Engineer: A tyrosine sits midway along a strand of the target, a YokE-like PH domain-containing protein, and our nanobody lies against it.

Target sequence: MGQFRKISSEELFPTEQLGPEIEGTVLFPTPNGMSELQGAYIATSERLFMNVDMGERVYERVVGMHEINGVASEEDTLTITFDIGPIKMVNLNIEDLRVFTDFLQSYIK

Starting nanobody: DVQLVESGGGLVQAGGSLRLSCAASGFTFSDYNMYWGRQAPGKGREWVSGINAGGYMLAYASSVKGRFTISRDNAKNTLYLQMNNLKPEDTALYYCVKAERNDFLKSLDLDPDDYWGQGTQVTVSS

Predicted starting complex, target first:
């Protein structure tokens, strides 16, 4: 939480509502293979902000809710599916996972 | 001619905010990854934040994460850096940089082949 950025109200579109965030371990593909990196996802009514701590750099990818093909949870794992494939975050707090998944399912197409 | 003109620097108290702009010309702005670099007095250049050509991949030096936000407007050929919660250690000359390499994740650092603007001074007083 304190290691990743917050989204201020000034960054939101006028119709956009800030939603939940979740922190965990992201299974992240790098040029050198798959890595387990700490990450944080922040959802809004319109966008998903996916942050990954790469050490000296923090990487962020921003997608619209309509770019998400699916969201699923199993145990402490979140899977979000895009056209190019799934991404996973593991070692999640179960209550945070439920809240985050329910929010995404309310807004994705 | 490639031209990068930075603006928006100035003197600000610690905890304050500034928004830097960079007007780009002489190349197809939307084709290139861009970044901000900075150089504090008596120090070497430092990579601060980068953004890919499409504007959907962003990266930040860990020293500025949570405080700085990079953005671009490809219709206006303009790169931005919103700097919040400024600290005295953020005092530096800030440069807009045109990245020559097209693989964003392989180029999150300084490259001697990149094109740097003239810079805009940011001074944060305690």
């Amino acid at each position: 939480m304190g290691q990743f950025r917050k989204i201020s109200s000034e960054e939101l579109f006028p119709t956009e509502q800030l939603g939940p965030e979740i922190e965990g371990t992201v299974l992240f593909p790098t040029p050198n293979g798959m890595s387990e990196l700490q990450g944080a996802y922040i959802a809004t009514s319109e966008r998903l902000f996916m942050n990954v701590d790469m050490g000296e750099r923090v990487y962020e990818r921003v997608v619209g809710m309509h770019e998400i093909n699916g969201v699923a949870s199993e145990e402490d794992t979140l899977t979000i599916t895009f056209d190019i494939g799934p991404i996973k975050m593991v070692n999640l707090n179960i209550e945070d996972l439920r809240v985050f998944t329910d929010f995404l399912q309310s807004y994705i197409k | 001619d490639v031209q990068l003109v930075e603006s928006g620097g100035g003197l600000v108290q610690a905890g304050g905010s500034l928004r830097l702009s960079c007007a780009a010309s002489g190349f197809t702005f939307s084709d290139y990854n861009m970044y901000w670099g900075r150089q504090a007095p008596g120090k070497g250049r430092e990579w601060v934040s980068g953004i890919n050509a499409g504007g959907y991949m962003l990266a930040y030096a860990s020293s500025v994460k949570g405080r700085f936000t990079i953005s671009r407007d490809n219709a206006k050929n303009t790169l931005y850096l919103q700097m919040n919660n400024l600290k005295p250690e953020d005092t530096a000359l800030y440069y807009c940089v045109k990245a020559e390499r097209n693989d964003f994740l392989k180029s999150l650092d300084l490259d001697p082949d990149d094109y740097w603007g003239q810079g805009t001074q940011v001074t944060v007083s305690s």

How do they meet?

Analyst: Every structure and outcome here is computed, not measured. Numbering runs sequentially, without an antibody scheme. The binder's CDR2 and neighbouring framework pair backbone to backbone with target residues Glu56 to Val62. Binder Met57, Phe104 and Leu105 rest on that tyrosine, Tyr59, while binder Trp47, Leu108 and Asp109 meet target Arg57.

Engineer: Each round swaps binder residues in the running best. Is M57Y, in CDR2, deleterious to binding?

Analyst: Yes, severely so in the prediction. Methionine lies against target Tyr59, whereas the variant has no reliable pose. A rigid ring may not fit where a flexible chain does.

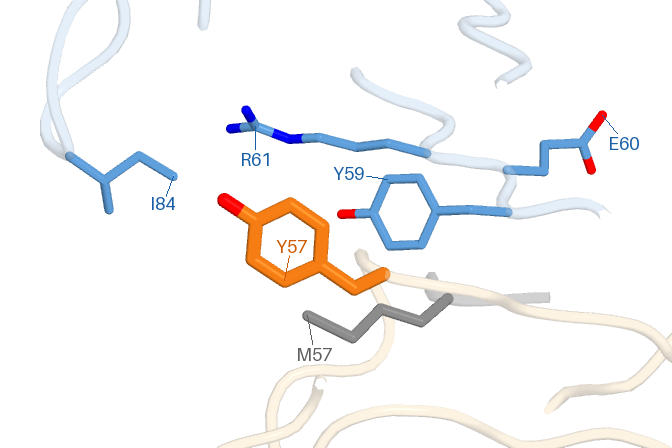
M57Y with target Tyr59, Glu60, Arg61 and Ile84, showing the old side chain in gray, the new in orange and the target in blue. Each close-up shows one of several predicted models, with close polar atoms joined by dashes; the description keeps to bonds found in a majority of the models.

Engineer: Verdict on Y56N, also in CDR2?

Analyst: Predicted beneficial, so it becomes the running best. Asparagine keeps the backbone hydrogen bond to target Val62 and adds packing there, while binder Met57 now reaches target Arg61. The smaller residue may let the strands settle closer.

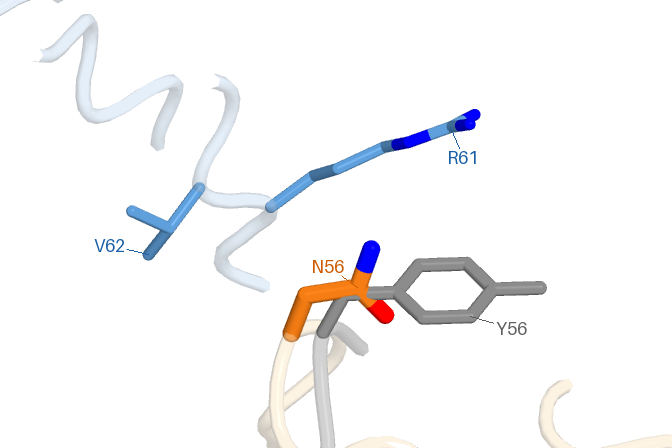
Y56N with target Arg61 and Val62.

Engineer: How would M57E change the interaction?

Analyst: It is predicted to strengthen it, and carries forward. Glutamate keeps methionine's packing on target Tyr59 and Arg61 and adds a hydrogen bond to Tyr59, so a slender chain with a polar tip seems to suit. Binder Leu105 gains target Phe28 and Pro31, and binder Lys106 gains Pro31, though binder Lys65 loses its salt bridge to target Asp53.

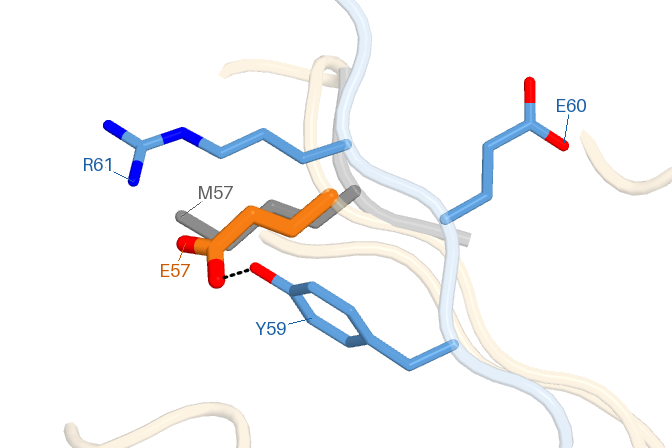
M57E with target Tyr59, Glu60 and Arg61.

Engineer: Does K106E, in CDR3, tighten or loosen the modelled complex?

Analyst: Neither appreciably, so the running best stands. Lysine touches target Pro31 and glutamate finds no stable partner, suggesting that this contact matters little.

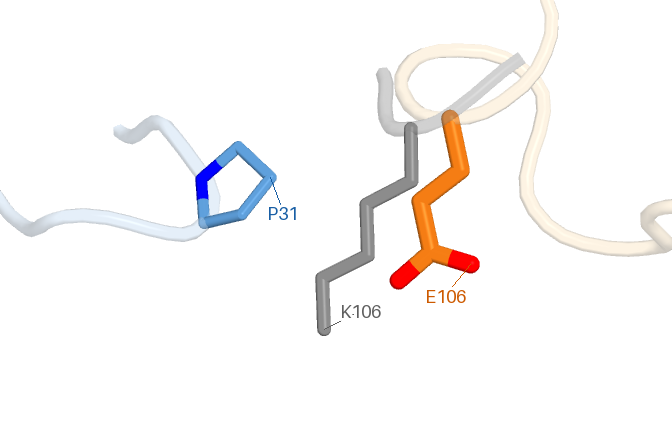
K106E with target Pro31.

Engineer: Predict the consequence of N56T, F104Y and L105G together.

Analyst: Probably much weaker engagement, with no trustworthy pose. In the running best, Asn56 pairs with target Val62, Phe104 rests on target Tyr59, and Leu105 covers target Phe28, Pro31, Met54 and Tyr59. Glycine cannot fill that hydrophobic patch, but any of the swaps could contribute.

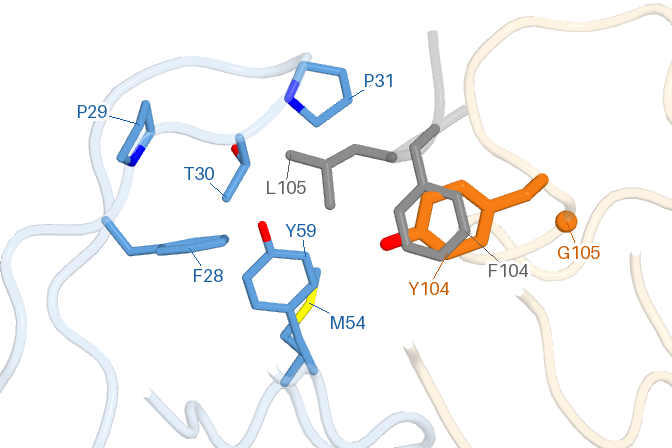
L105G and F104Y, laid onto the earlier pose, with target Phe28, Pro29, Thr30, Pro31, Met54 and Tyr59.

Engineer: Is F104M, in CDR3, deleterious?

Analyst: Yes, predicted binding weakens. Methionine trades the ring's packing on target Tyr59 for a backbone hydrogen bond to target Arg57, and binder Leu105 leaves target Pro31. The flat ring may help position the loop.

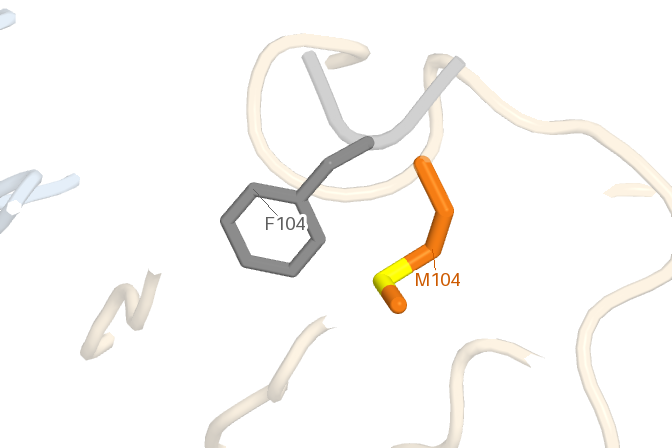
F104M, with the old binder laid onto the new pose and no target residue close enough to draw.

Engineer: Verdict on L58F and A59L in CDR2, with L108V in CDR3?

Analyst: Predicted neutral, and not kept. Phe58 retains the backbone bond and packing with target Glu60 and adds target Val62. Leu59 packs against target Tyr59, which alanine only grazes. Val108 still touches target Arg57 but loses its backbone bond and target Met54. Binder Asp109 loses its Arg57 salt bridge, while binder Ser62 gains hydrogen bonds to the target backbone. Gains and losses may cancel.

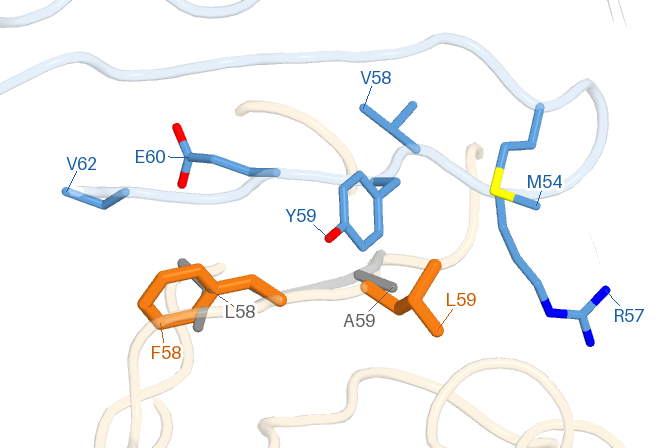
L58F and A59L with target Met54, Arg57, Val58, Tyr59, Glu60 and Val62.

Engineer: How would E57F, L58K and L108S change the interaction?

Analyst: They are predicted to weaken it greatly, leaving no dependable pose. Phenylalanine cannot make glutamate's hydrogen bond to target Tyr59, lysine replaces a leucine lying on target Glu60, and serine offers little to target Met54. The ring at 57 recalls M57Y, though its share is uncertain.

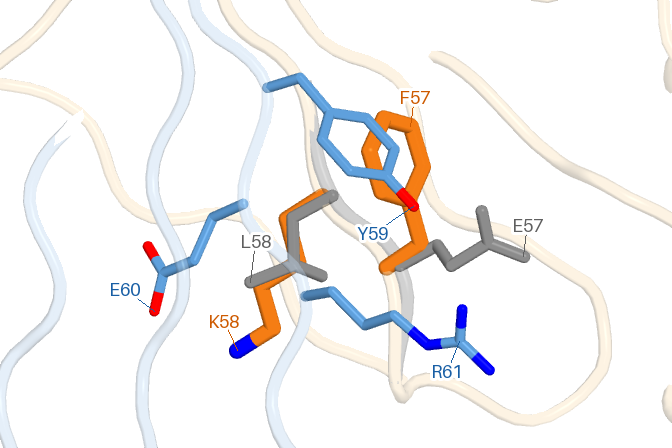
E57F and L58K, laid onto the earlier pose, with target Tyr59, Glu60 and Arg61.

Engineer: Does L108F tighten or loosen the modelled complex?

Analyst: It loosens it. Phenylalanine keeps leucine's packing on target Met54 and Arg57 and the backbone bond to Arg57, and binder Ser62 even gains hydrogen bonds. The contacts don't explain the decline.

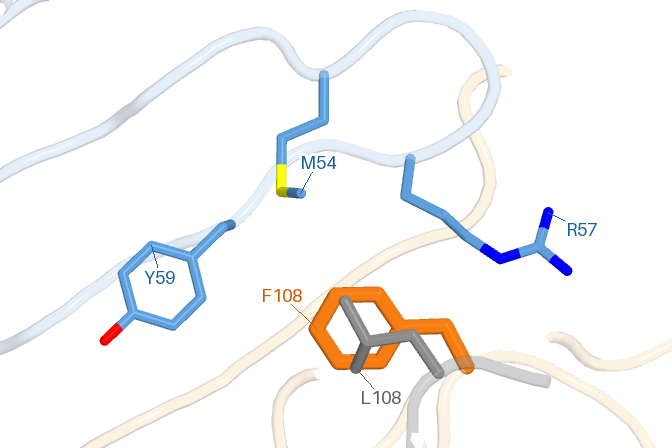
L108F with target Met54, Arg57 and Tyr59.

Engineer: Predict the consequence of F104R, L108Y and D109L, all in CDR3.

Analyst: Probably far weaker engagement, without a credible pose. The swaps remove the ring on target Tyr59, the leucine on target Met54 and the acid paired with target Arg57. Their effects can't be separated.

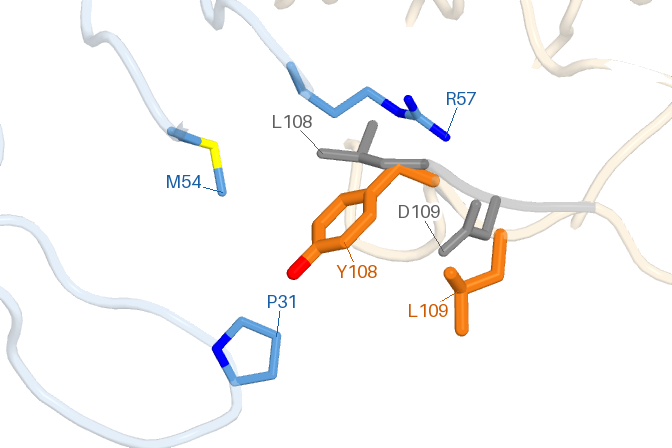
L108Y and D109L, laid onto the earlier pose, with target Pro31, Met54 and Arg57.

Engineer: Is D109W deleterious?

Analyst: Yes, strongly, and the prediction yields no reliable pose. Tryptophan cannot replace aspartate's salt bridge to target Arg57. That bridge also disappears in the neutral round containing L108V, so bulk or altered loop shape probably contributes here.

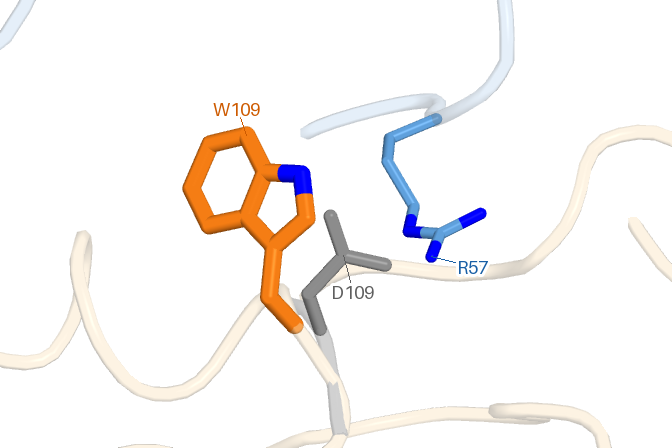
D109W, laid onto the earlier pose, with target Arg57.

Engineer: Verdict on L58W, F104G and L105T?

Analyst: Predicted highly detrimental, with no settled pose. Tryptophan adds bulk beside target Glu60, while glycine and threonine shrink two hydrophobic side chains covering target Tyr59. Losing that cover is a plausible cause, but no swap is isolated.

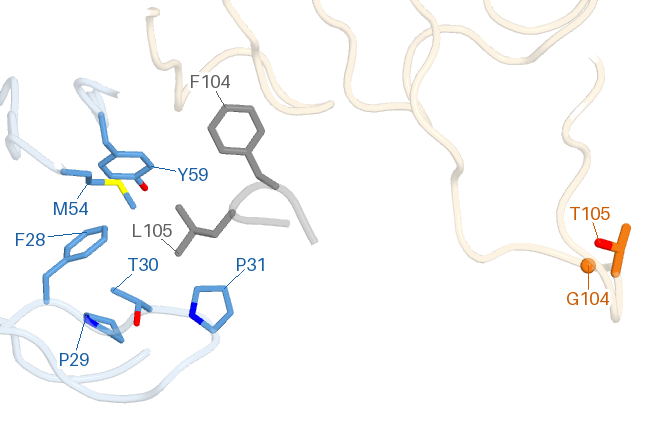
L105T and F104G, laid onto the earlier pose, with target Phe28, Pro29, Thr30, Pro31, Met54 and Tyr59.

Engineer: How would F104T change the interaction?

Analyst: It would weaken it sharply in the model. Threonine loses target Tyr59, and binder Leu105 comes away from target Phe28, Pro31 and Tyr59. New hydrogen bonds from binder Asn56 and Ser62 don't compensate. Phe104 appears to support its neighbour's packing as well as its own.

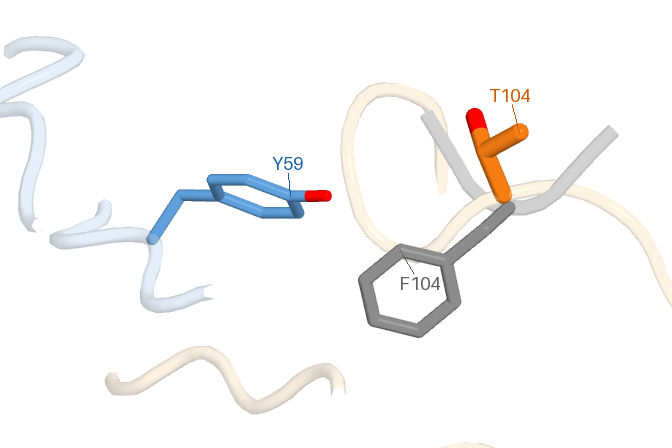
F104T with target Tyr59.

Engineer: Do L58K, K106E and D111N together tighten or loosen the modelled complex?

Analyst: They tighten it, giving a new running best. Lys58 keeps the backbone bond to target Glu60 but loses leucine's packing. Its charge may complement that acid, although no salt bridge appears. Glu106 touches target Pro31 as lysine does, and CDR3 position 111 has no steady target contact either way. Binder Asn56 gains another hydrogen bond to target Val62's backbone. K106E alone is predicted neutral, and no single swap can take the credit.

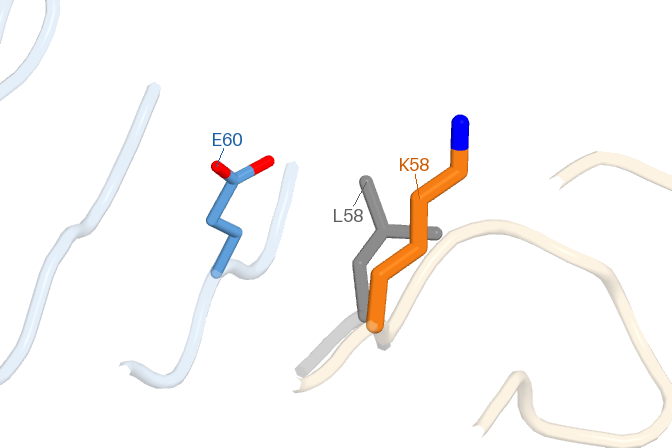
L58K with target Glu60.

Engineer: Predict the consequence of L108P.

Analyst: Probably much weaker engagement. Leucine's packing on target Met54 and backbone bond to target Arg57 give way to a glancing touch. Proline's constrained backbone may distort CDR3, since binder Phe104 loses target Tyr59, Leu105 loses target Pro31, and Asp109 loses its salt bridge. Binder Lys65 regains target Asp53, apparently to little benefit.

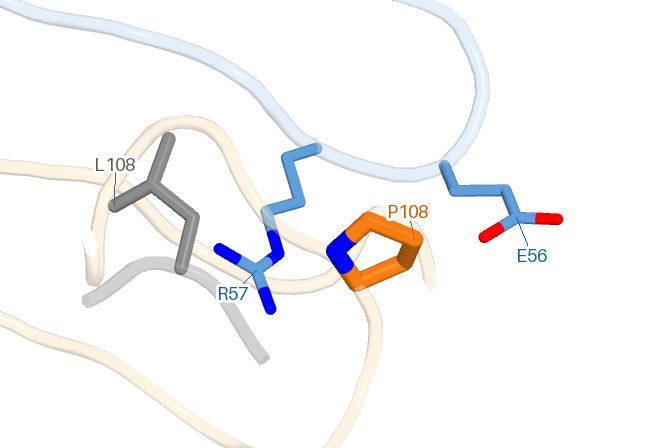
L108P, with the old binder laid onto the new pose, beside target Glu56 and Arg57.

Engineer: Is F104M deleterious in this running best?

Analyst: Yes, and the predicted loss is large. Methionine only brushes target Tyr59, binder Leu105 loses target Phe28, and binder Leu108 loses target Met54. Gains elsewhere, including a salt bridge from binder Glu57 to target Arg61, don't offset this. Again the ring seems to organize CDR3.

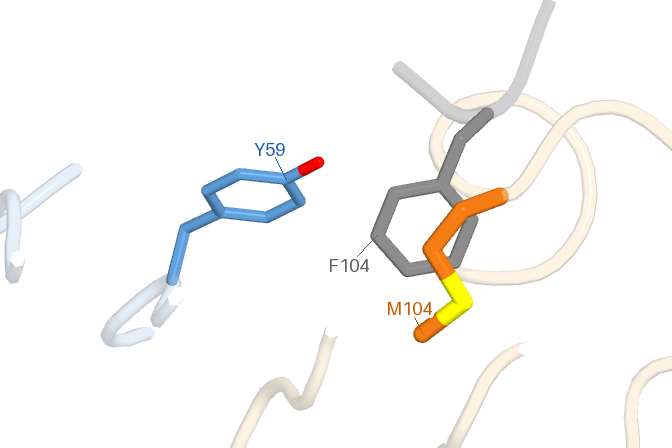
F104M with target Tyr59.

Engineer: Which design comes out best overall?

Analyst: The one carrying Y56N, M57E, L58K, K106E and D111N. It is predicted to bind far better than the start, with a confidently modelled interface.

Final sequence: DVQLVESGGGLVQAGGSLRLSCAASGFTFSDYNMYWGRQAPGKGREWVSGINAGGNEKAYASSVKGRFTISRDNAKNTLYLQMNNLKPEDTALYYCVKAERNDFLESLDLNPDDYWGQGTQVTVSS

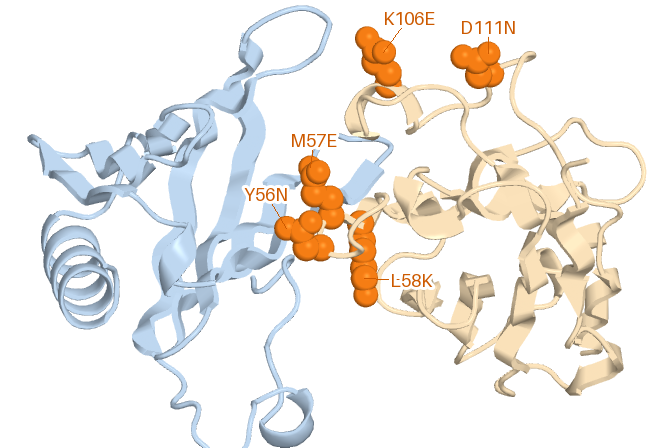
The final complex, with the target pale blue, the binder pale orange and side chains that differ from the start as orange spheres.

Engineer: What does this target want from a binder?

Analyst: The predictions favor backbone pairing from binder positions 56, 58, 60 and 62 along target Glu56 to Val62. Asparagine suits 56, and glutamate at 57 both packs against and hydrogen-bonds to target Tyr59. In CDR3, they favor phenylalanine at 104 on Tyr59, leucine at 105 across target Phe28, Pro31 and Tyr59, leucine at 108 on target Met54, and aspartate at 109 facing target Arg57. Positions 58 and 106 appear more tolerant. They disfavor an aromatic ring at 57, losing the ring at 104, phenylalanine or proline at 108, and tryptophan at 109.